The starting design is a 78-residue minibinder that rests its second and third helices against a site made mostly of loops on immunity protein 21 of a polymorphic toxin system from Streptomycetaceae. All structures described here are computed, and every effect on binding is judged from the predicted interface rather than measured.

Target sequence: MSGASIVSGRGHTDGMSASSVTAADASHTSPVWVESMGGPLIVIPVSALVAWHGCTETGVMAGDATAPDDYDRACAVDDLAGVITVGENGAQALVLSDEPATSCYLPEHRAFLRWLAADSEAELKAAAQAVLADPATEWEECGTWVSDGPAVLMDSAEAGSELEIEYPGGGMPDQAPVPLPAGRWKVRATHTKADEENWVGLVQLLPTES

Starting binder sequence: MKRNFSSEEIKKVVERLIKYLEENVTDEEQAEHVATYREMFEAAKKLKDPKPLYARVFLLIFKFYLKFDLDFPFHLLN

Backbone model:
């Protein structure tokens, strides 16, 4: 059952090694799953985390806000994924949009796997690999993302500066590393019913110069 | 914390948290924040798709407890 009891079952802490590294290199480690509290997940370059302020007491509330906060901007992405700015210096974040779904990063495919429906992680991952390999898969083009290097997958409602701050009473904001070379990435996404039991969301990064 | 709450589940949790704060907060600065959360919650109830705003209020309440170094009432999450 996706999104089961969460306080102690943030899913991702149970799947991590002590250093997030196994005997294999980082591209072969078990994935770190990230959940949001109800809004979209977002991928932000580490260099730009300090400039992402998440949700505030301002925003869409009547009369008092002059501009949307960062969370409002993430929530406004309509496609399966989309690129928005972070801060004032041109950094960009990638929003994993549509219904919030527990997601992880698959470095071997440079793709985010989104758990839409499956009985197990193993079945979902196998279905995802089939979808990625199938030339008939229908992809939506979601723009171009420029990143200066490694990023973090996180809840868009969180402030980037607060990812290492424990919640009152325990627990940490969910997050997963996204090891990625600096580059200009074409973004494509699909929500595919791979079979009756496995519904896969994928957001994939493709190099623009190859 | 439970993930993938339905809109109704998170609504109930947020409402309980706001009510708890309204009944227990005596500090004037803190009370102003709580009034904001109530206003946001009431506005969210009128939306066609309120879940993202309920989620925002929920996280703002966590940030409130962090900001003021208060003990979070975890019994209200069930």
């Amino acid at each position: 059952m996706s999104g089961a009891s969460i306080v102690s079952g943030r899913g991702h802490t149970d799947g991590m090694s002590a250093s997030s590294v196994t005997a294999a290199d980082a591209s072969h480690t078990s994935p770190v799953w990230v959940e949001s509290m109800g809004g979209p997940l977002i991928v932000i370059p580490v260099s730009a985390l300090v400039a992402w302020h998440g949700c505030t007491e301002t925003g869409v509330m009547a009369g008092d806000a002059t501009a949307p906060d960062d969370y409002d901007r993430a929530c406004a992405v309509d496609d399966l994924a989309g690129v928005i700015t972070v801060g004032e210096n041109g950094a960009q974040a990638l929003v994993l949009s549509d219904e919030p779904a527990t997601s992880c990063y698959l470095p071997e495919h440079r793709a985010f796997l989104r758990w839409l429906a499956a009985d197990s992680e193993a079945e979902l991952k196998a279905a995802a690999q089939a979808v990625l390999a199938d030339p008939a898969t229908e992809w939506e083009e979601c723009g171009t993302w420029v990143s200066d290097g490694p990023a973090v997958l996180m809840d868009s409602a969180e402030a980037g500066s607060e990812l290492e701050i424990e919640y009152p009473g325990g627990g940490m904001p969910d997050q997963a590393p996204v090891p990625l070379p600096a580059g200009r990435w074409k973004v494509r996404a699909t929500h595919t019913k791979a079979d009756e039991e496995n519904w896969v969301g994928l957001v994939q990064l493709l190099p623009t110069e190859s | 914390m439970k993930r993938n709450f339905s809109s109704e589940e998170i609504k109930k949790v947020v409402e309980r948290l706001i009510k708890y704060l309204e009944e227990n907060v005596t500090d004037e600065e803190q009370a102003e924040h709580v009034a904001t959360y109530r206003e946001m919650f009431e506005a969210a109830k009128k939306l066609k798709d309120p879940k993202p705003l309920y989620a925002r209020v929920f996280l703002l309440i966590f940030k409130f407890y962090l900001k003021f170094d208060l003990d979070f009432p975890f019994h209200l999450l069930n």

On the binder's third helix, Arg56 forms salt bridges with target Asp69 and Asp72, and Lys63 with target Glu162. Between them, Leu59 and Leu60 lie against the surface around target Cys55. From the second helix, His33 and Tyr37 hydrogen-bond to target Glu57. Each round mutates the best design so far, initially this starting binder.

Round 1 changes lysine 63 to arginine, and predicted affinity stays about level. Arginine keeps the salt bridge to target Glu162 and the hydrogen bond to the Cys55 backbone, and adds another to the Ala157 backbone. However, the binder shifts, and its Pro52 loses a backbone hydrogen bond to target Tyr71, which may offset the gain. The mutation is not kept.

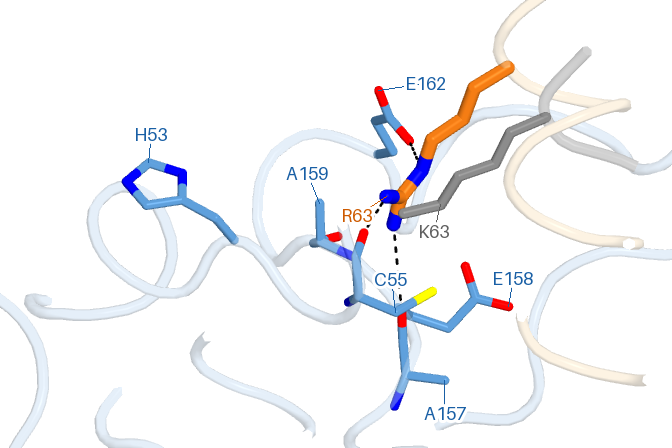
Lysine 63 to arginine, with the old side chain in gray, the new one in orange and target residues, including Cys55, Ala157 and Glu162, in blue. Only one of the repeated predictions is pictured each time, with dashes for its possible hydrogen bonds; only those that persist from model to model count as bonds in the text.

Round 2 combines histidine 33 to arginine with methionine 40 to leucine, and the variant ranks worse. The original residues tie the second helix to target Glu57 and Met61, respectively. The variant cannot be placed reliably on the target, so its contacts are unknown and neither mutation can be blamed alone.

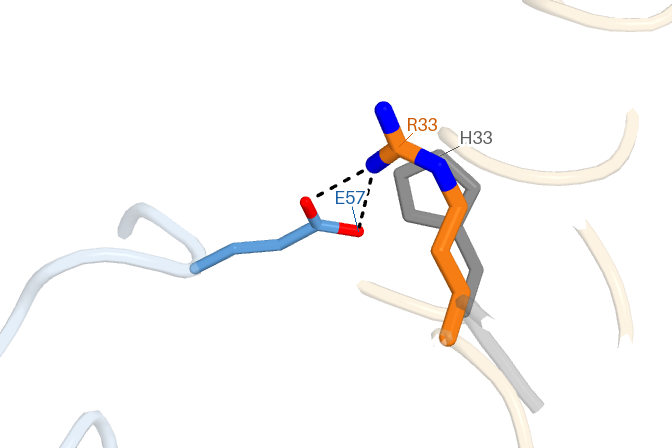
Histidine 33 to arginine, beside target Glu57.

In round 3, lysine 2 to isoleucine leaves computed binding essentially unchanged. Lysine touches target Ser5 from the binder's N-terminal loop, whereas isoleucine finds no lasting partner. As the pose shifts, binder Arg3 gains a salt bridge to target Asp174 while some third-helix contacts lapse. Lys2 stays, although it appears dispensable.

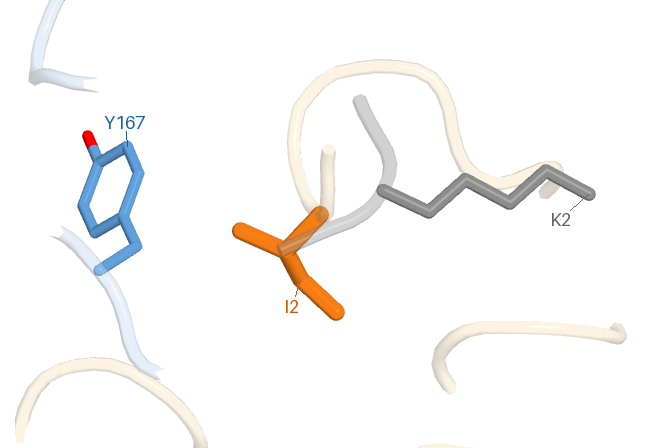
Lysine 2 to isoleucine near target Tyr167, with the old binder laid onto the new pose.

Round 4 pairs leucine 60 to histidine with lysine 63 to aspartate, and predicted affinity falls. Binder Leu60 originally lies along target Cys55, Thr56 and Glu57, and Lys63 pairs with target Glu162. No dependable pose emerges for the variant. A polar ring may fit the leucine's place poorly, and aspartate may be repelled by the glutamate, but these effects are not separated.

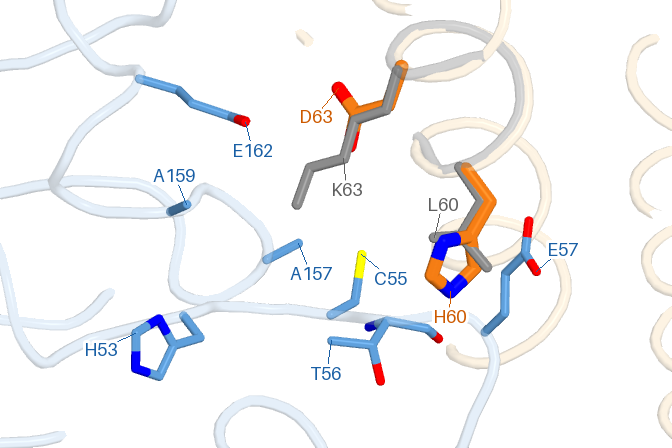
Leucine 60 to histidine and lysine 63 to aspartate, overlaid on the earlier pose near target Cys55, Glu57 and Glu162.

With histidine 33 to asparagine and leucine 60 to tyrosine in round 5, the modelled interface deteriorates. Both original side chains contact target Glu57, and the variant's placement is uncertain. Asparagine could be too short to keep the hydrogen bond, or tyrosine too bulky for the space that leucine fills.

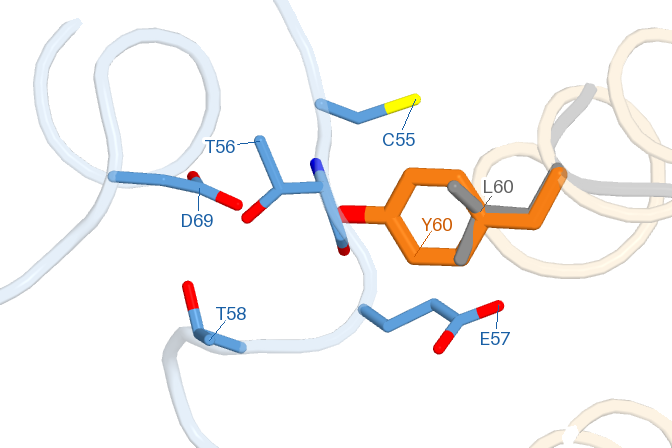
Leucine 60 to tyrosine, overlaid on the earlier pose beside target Cys55, Thr56 and Glu57.

Round 6 introduces lysine 63 to leucine and tyrosine 65 to valine, and the ranking hardly moves. Leu63 gives up the lysine's polar bonds and meets target Met37 in a shifted pose. Val65 loses the tyrosine's contact with target Pro168, which the binder's own Asp69 now touches. New packing may compensate for the missing salt bridge, but neither mutation is retained.

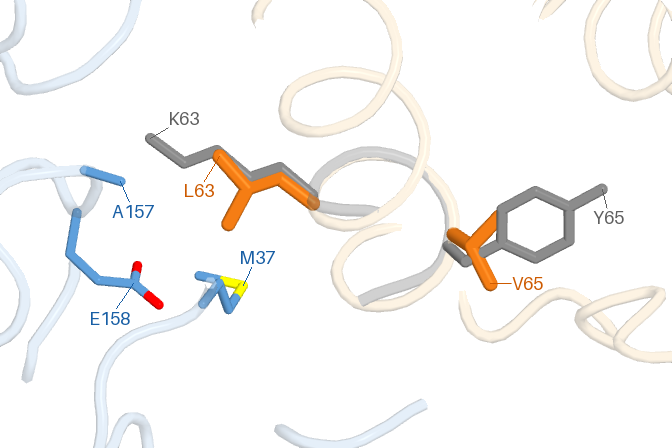
Lysine 63 to leucine and tyrosine 65 to valine, with target Met37, Ala157 and Glu158 and the old binder laid onto the new pose.

Round 7 tests lysine 2 to phenylalanine with tyrosine 37 to asparagine, and predicted affinity holds steady. Phenylalanine has no stable target contact, and the short asparagine only grazes target Glu57, losing the tyrosine's hydrogen bond. The binder shifts and gains contacts with target Ala62, Tyr167 and Pro168, which perhaps make up the difference. The pair is set aside.

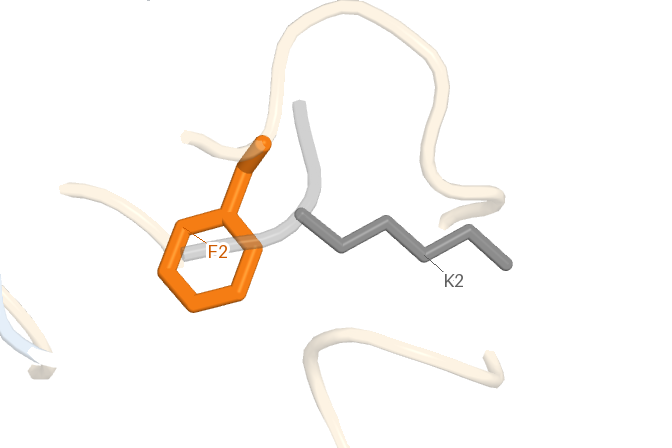
Lysine 2 to phenylalanine, with the old binder laid onto the new pose and no target residue close enough to draw.

Proline 52 to valine, in round 8, makes little difference to computed binding. Near the start of the third helix, a backbone hydrogen bond to target Tyr71 gives way to nonpolar contact with target Met37 as the binder moves. The exchange seems roughly even, and proline remains.

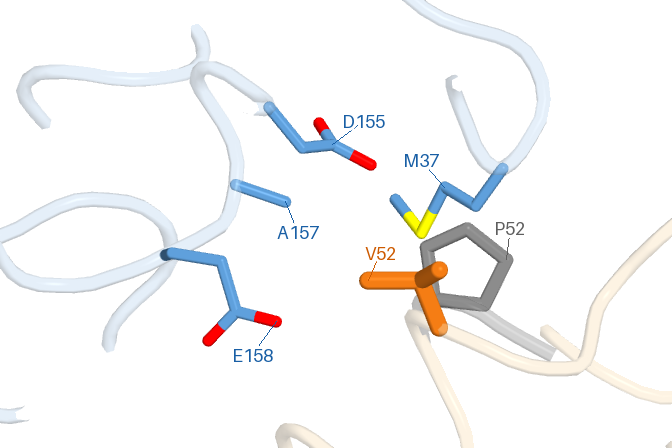
Proline 52 to valine near target Met37, Ala157 and Glu158, with the old binder laid onto the new pose.

Round 9 makes the mutations arginine 56 to phenylalanine and leucine 77 to alanine, and predicted affinity decreases. The variant has no trustworthy pose. Phenylalanine cannot replace the arginine's salt bridges to target Asp69 and Asp72, which is the likelier cause. Binder Leu77 has no persistent target contact, although it could support the fold.

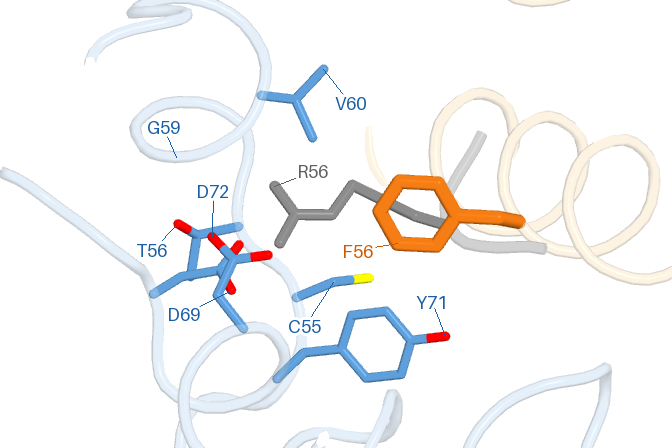
Arginine 56 to phenylalanine, among target Cys55, Asp69, Tyr71 and Asp72.

In round 10, proline 52 to valine returns alongside leucine 60 to glutamate, and computed binding goes down. The new contacts cannot be assigned, but because valine alone is neutral, suspicion falls on the glutamate. It would replace a nonpolar contact with a negative charge beside target Glu57.

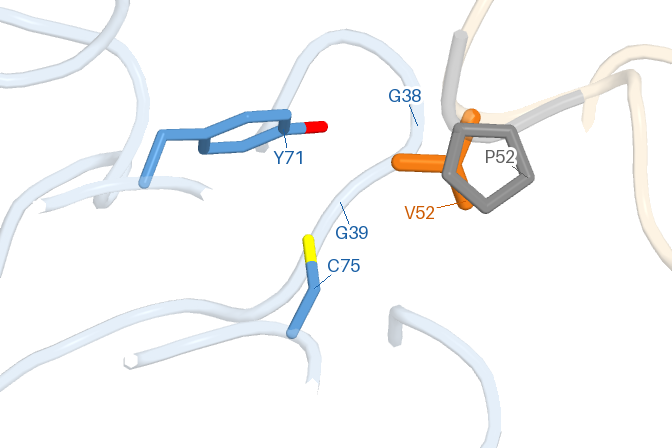
Proline 52 to valine, overlaid on the earlier pose near target Gly38, Gly39 and Tyr71.

Round 11 changes asparagine 4 to histidine, and the design ranks about the same. This loop position trades a glancing contact with target Pro100 for packing against target Glu35. The peripheral contact apparently adds little, and histidine is not adopted.

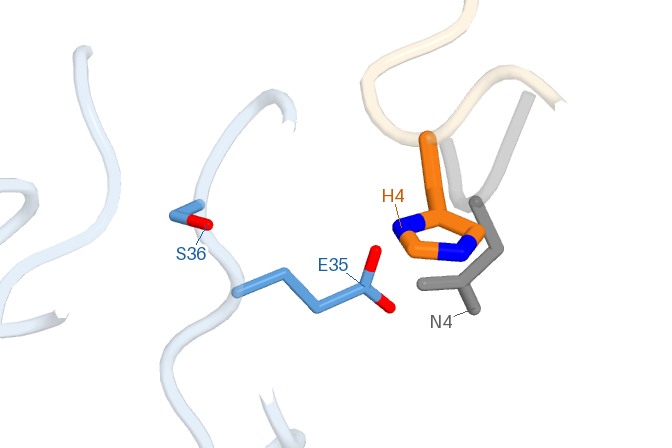
Asparagine 4 to histidine beside target Glu35 and Ser36, with the old binder laid onto the new pose.

Round 12 joins tyrosine 37 to threonine with phenylalanine 62 to tyrosine, and the result ranks worse. Binder Tyr37 hydrogen-bonds to target Glu57, while Phe62 only brushes target Met37 and Pro168. The variant cannot be positioned with confidence. Since round 7 tolerates losing that hydrogen bond, the contacts do not explain the decline.

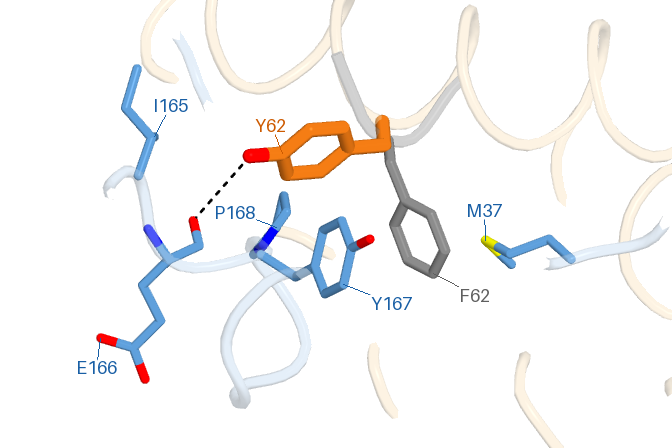
Phenylalanine 62 to tyrosine, near target Met37, Tyr167 and Pro168.

In round 13, arginine 56 to lysine is tried alone, and predicted affinity rises sharply. Like arginine, lysine rests against target Cys55 and Tyr71 and bridges to Asp69 and Asp72. Elsewhere, binder Arg3 gains a salt bridge to target Asp174 and Phe62 settles against target Pro168, while binder Lys63 and Leu66 lose their respective links to target Cys55 and Ile165. The unchanged partners at position 56 do not account for so large an effect, though the compact ammonium group may fit them better than a broad guanidinium. This variant becomes the best design so far.

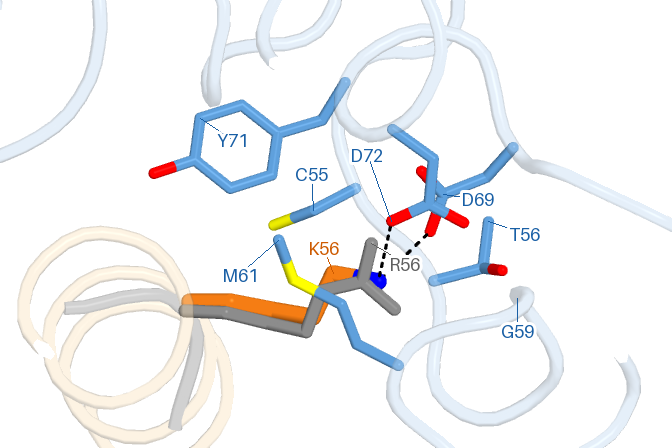
Arginine 56 to lysine, among target Cys55, Asp69, Tyr71 and Asp72.

Round 14 changes leucine 53 to glutamine, and the modelled interface improves. Leucine at this stage touches target Met61, whereas glutamine hydrogen-bonds to target Asp72, already a partner of binder Lys56. An amide plausibly suits this acidic edge better than a hydrocarbon. Binder Arg3 also gains a hydrogen bond to the backbone of target Met172, and Lys63 a salt bridge to target Glu158. Gln53 is carried forward with Lys56.

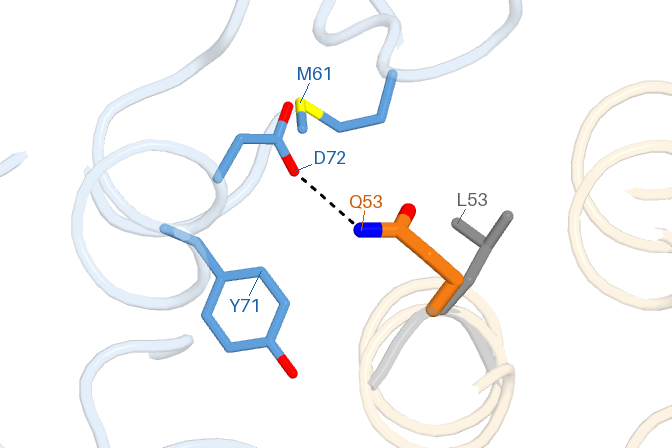
Leucine 53 to glutamine, with target Met61, Tyr71 and Asp72.

Round 15 combines lysine 56 to glutamate with leucine 59 to glutamine, and computed binding goes down steeply. No reliable complex is predicted. Glutamate would face the two target aspartates with a like charge, and glutamine would put a polar group where leucine meets target Met37, Cys55, Ala157 and Glu158. Either could contribute, and both are discarded.

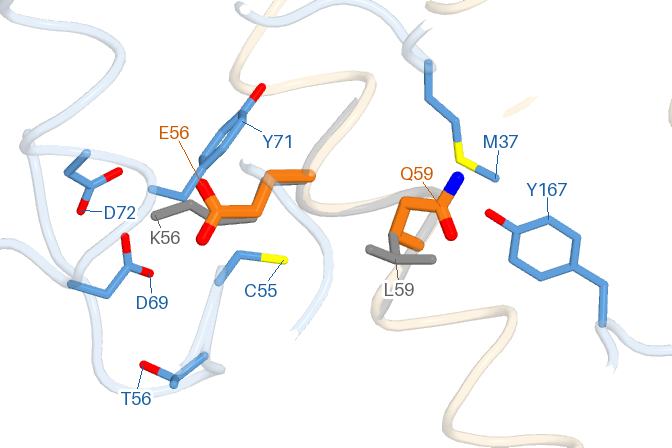
Lysine 56 to glutamate and leucine 59 to glutamine, overlaid on the earlier pose near target Met37, Cys55, Asp69 and Asp72.

With phenylalanine 62 to leucine and phenylalanine 74 to valine in round 16, predicted affinity increases. Leu62 keeps contact with target Tyr167 and Pro168 but not Met37, and Val74 only skims target Gly169 where phenylalanine covered Pro168 and Gly169. Meanwhile, binder Met1, Asn4 and Tyr65 gain contacts with target Gly169, Glu35 and Pro168, respectively. Smaller side chains may let their neighbours settle around the target's Pro168 loop, although neither mutation can be credited alone. Both join the best design so far.

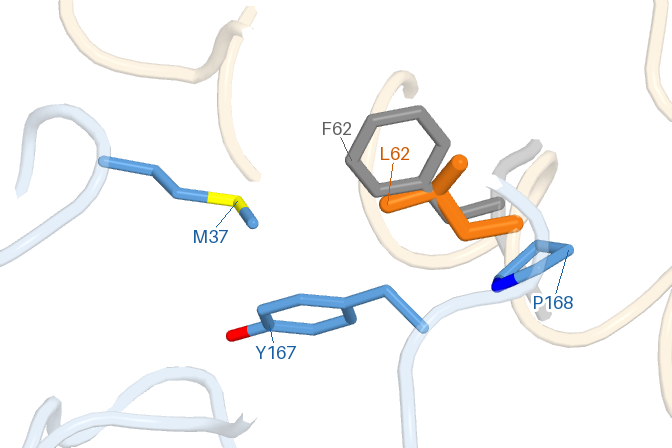
Phenylalanine 62 to leucine, with target Met37, Tyr167 and Pro168.

Round 17 pairs alanine 55 to isoleucine with leucine 60 to lysine, and the variant ranks far worse. Isoleucine retains the alanine's contacts with target Met37 and Gly38, but lysine leaves target Cys55 and scarcely reaches Thr56 and Glu57. Binder His33 also loses its hold on target Glu57, and new N-terminal contacts do not compensate. Lost packing at position 60 would agree with earlier rounds, though added bulk at 55 may also matter.

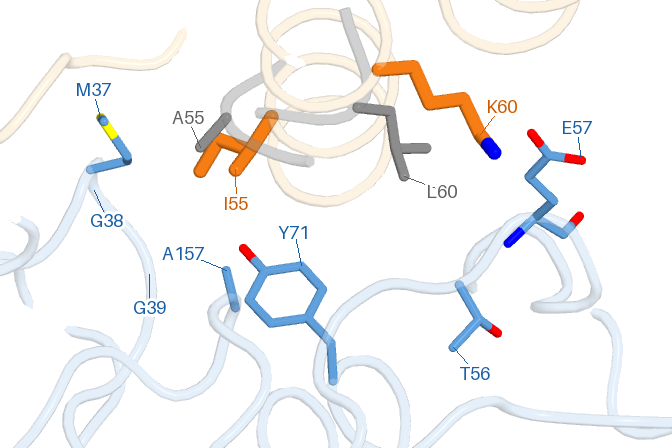
Alanine 55 to isoleucine and leucine 60 to lysine, with target Met37, Gly38, Thr56 and Glu57.

Round 18 changes leucine 59 to valine, and predicted affinity is about the same. The shorter side chain still meets target Met37 and Cys55 but no longer Ala157 or Glu158. Binder Leu62 now touches target Met37, and Lys63 exchanges its bridge to target Glu158 for a hydrogen bond to the Cys55 backbone. A smaller nonpolar residue seems sufficient, but leucine is kept.

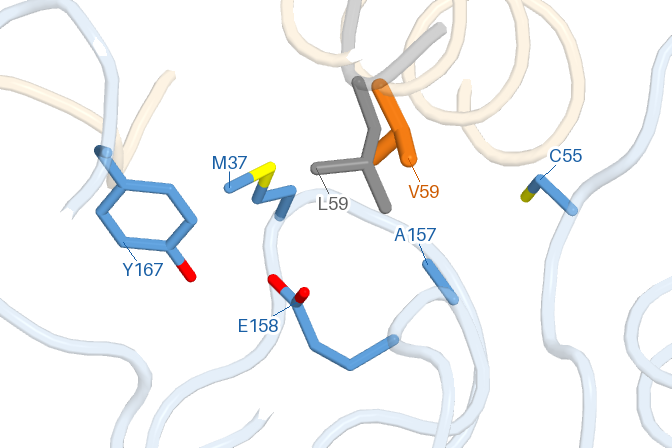
Leucine 59 to valine, with target Met37, Cys55, Ala157 and Glu158.

The best design overall is therefore that of round 16, which carries Gln53, Lys56, Leu62 and Val74. It ranks far better than the start, and its interface is predicted with confidence.

Final binder sequence: MKRNFSSEEIKKVVERLIKYLEENVTDEEQAEHVATYREMFEAAKKLKDPKPQYAKVFLLILKFYLKFDLDFPVHLLN

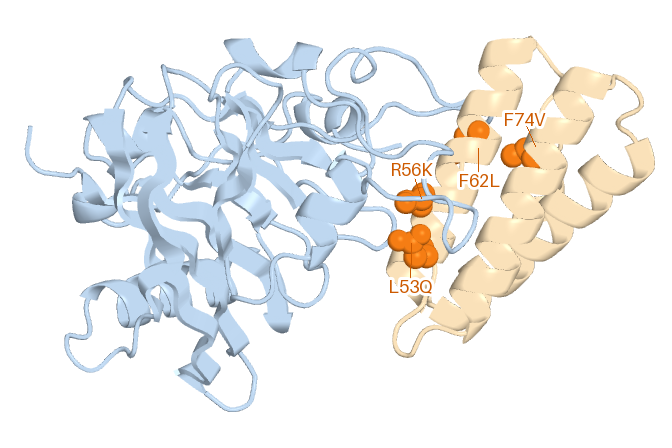
The whole final complex, with the target in pale blue, the binder in pale orange and the side chains that differ from the start as orange spheres.

Against this target, the predictions favor a helix with aliphatic side chains at the centre of its binding face, flanked by positive or hydrogen-bonding ones. The clearest preferences are for lysine over arginine at binder position 56, facing target Asp69 and Asp72, and for glutamine over leucine at 53. At the centre, position 59 accepts leucine or valine against target Met37 and Cys55, and leucine is favored at 60. Beside the target's Pro168 loop, leucine at 62 and valine at 74 are together preferred to two phenylalanines.

Binder His33 and Tyr37 support this core through target Glu57, Lys63 through target Glu158 and Glu162, and Arg3 through target Asp174. Position 63 nevertheless tolerates some substitution, as do 2, 4, 52 and 65. The predictions argue against removing the positive charge at 56, placing acidic residues opposite the target's carboxylates, and putting charged or aromatic residues at 60, with the caution that each of these warnings rests on paired mutations.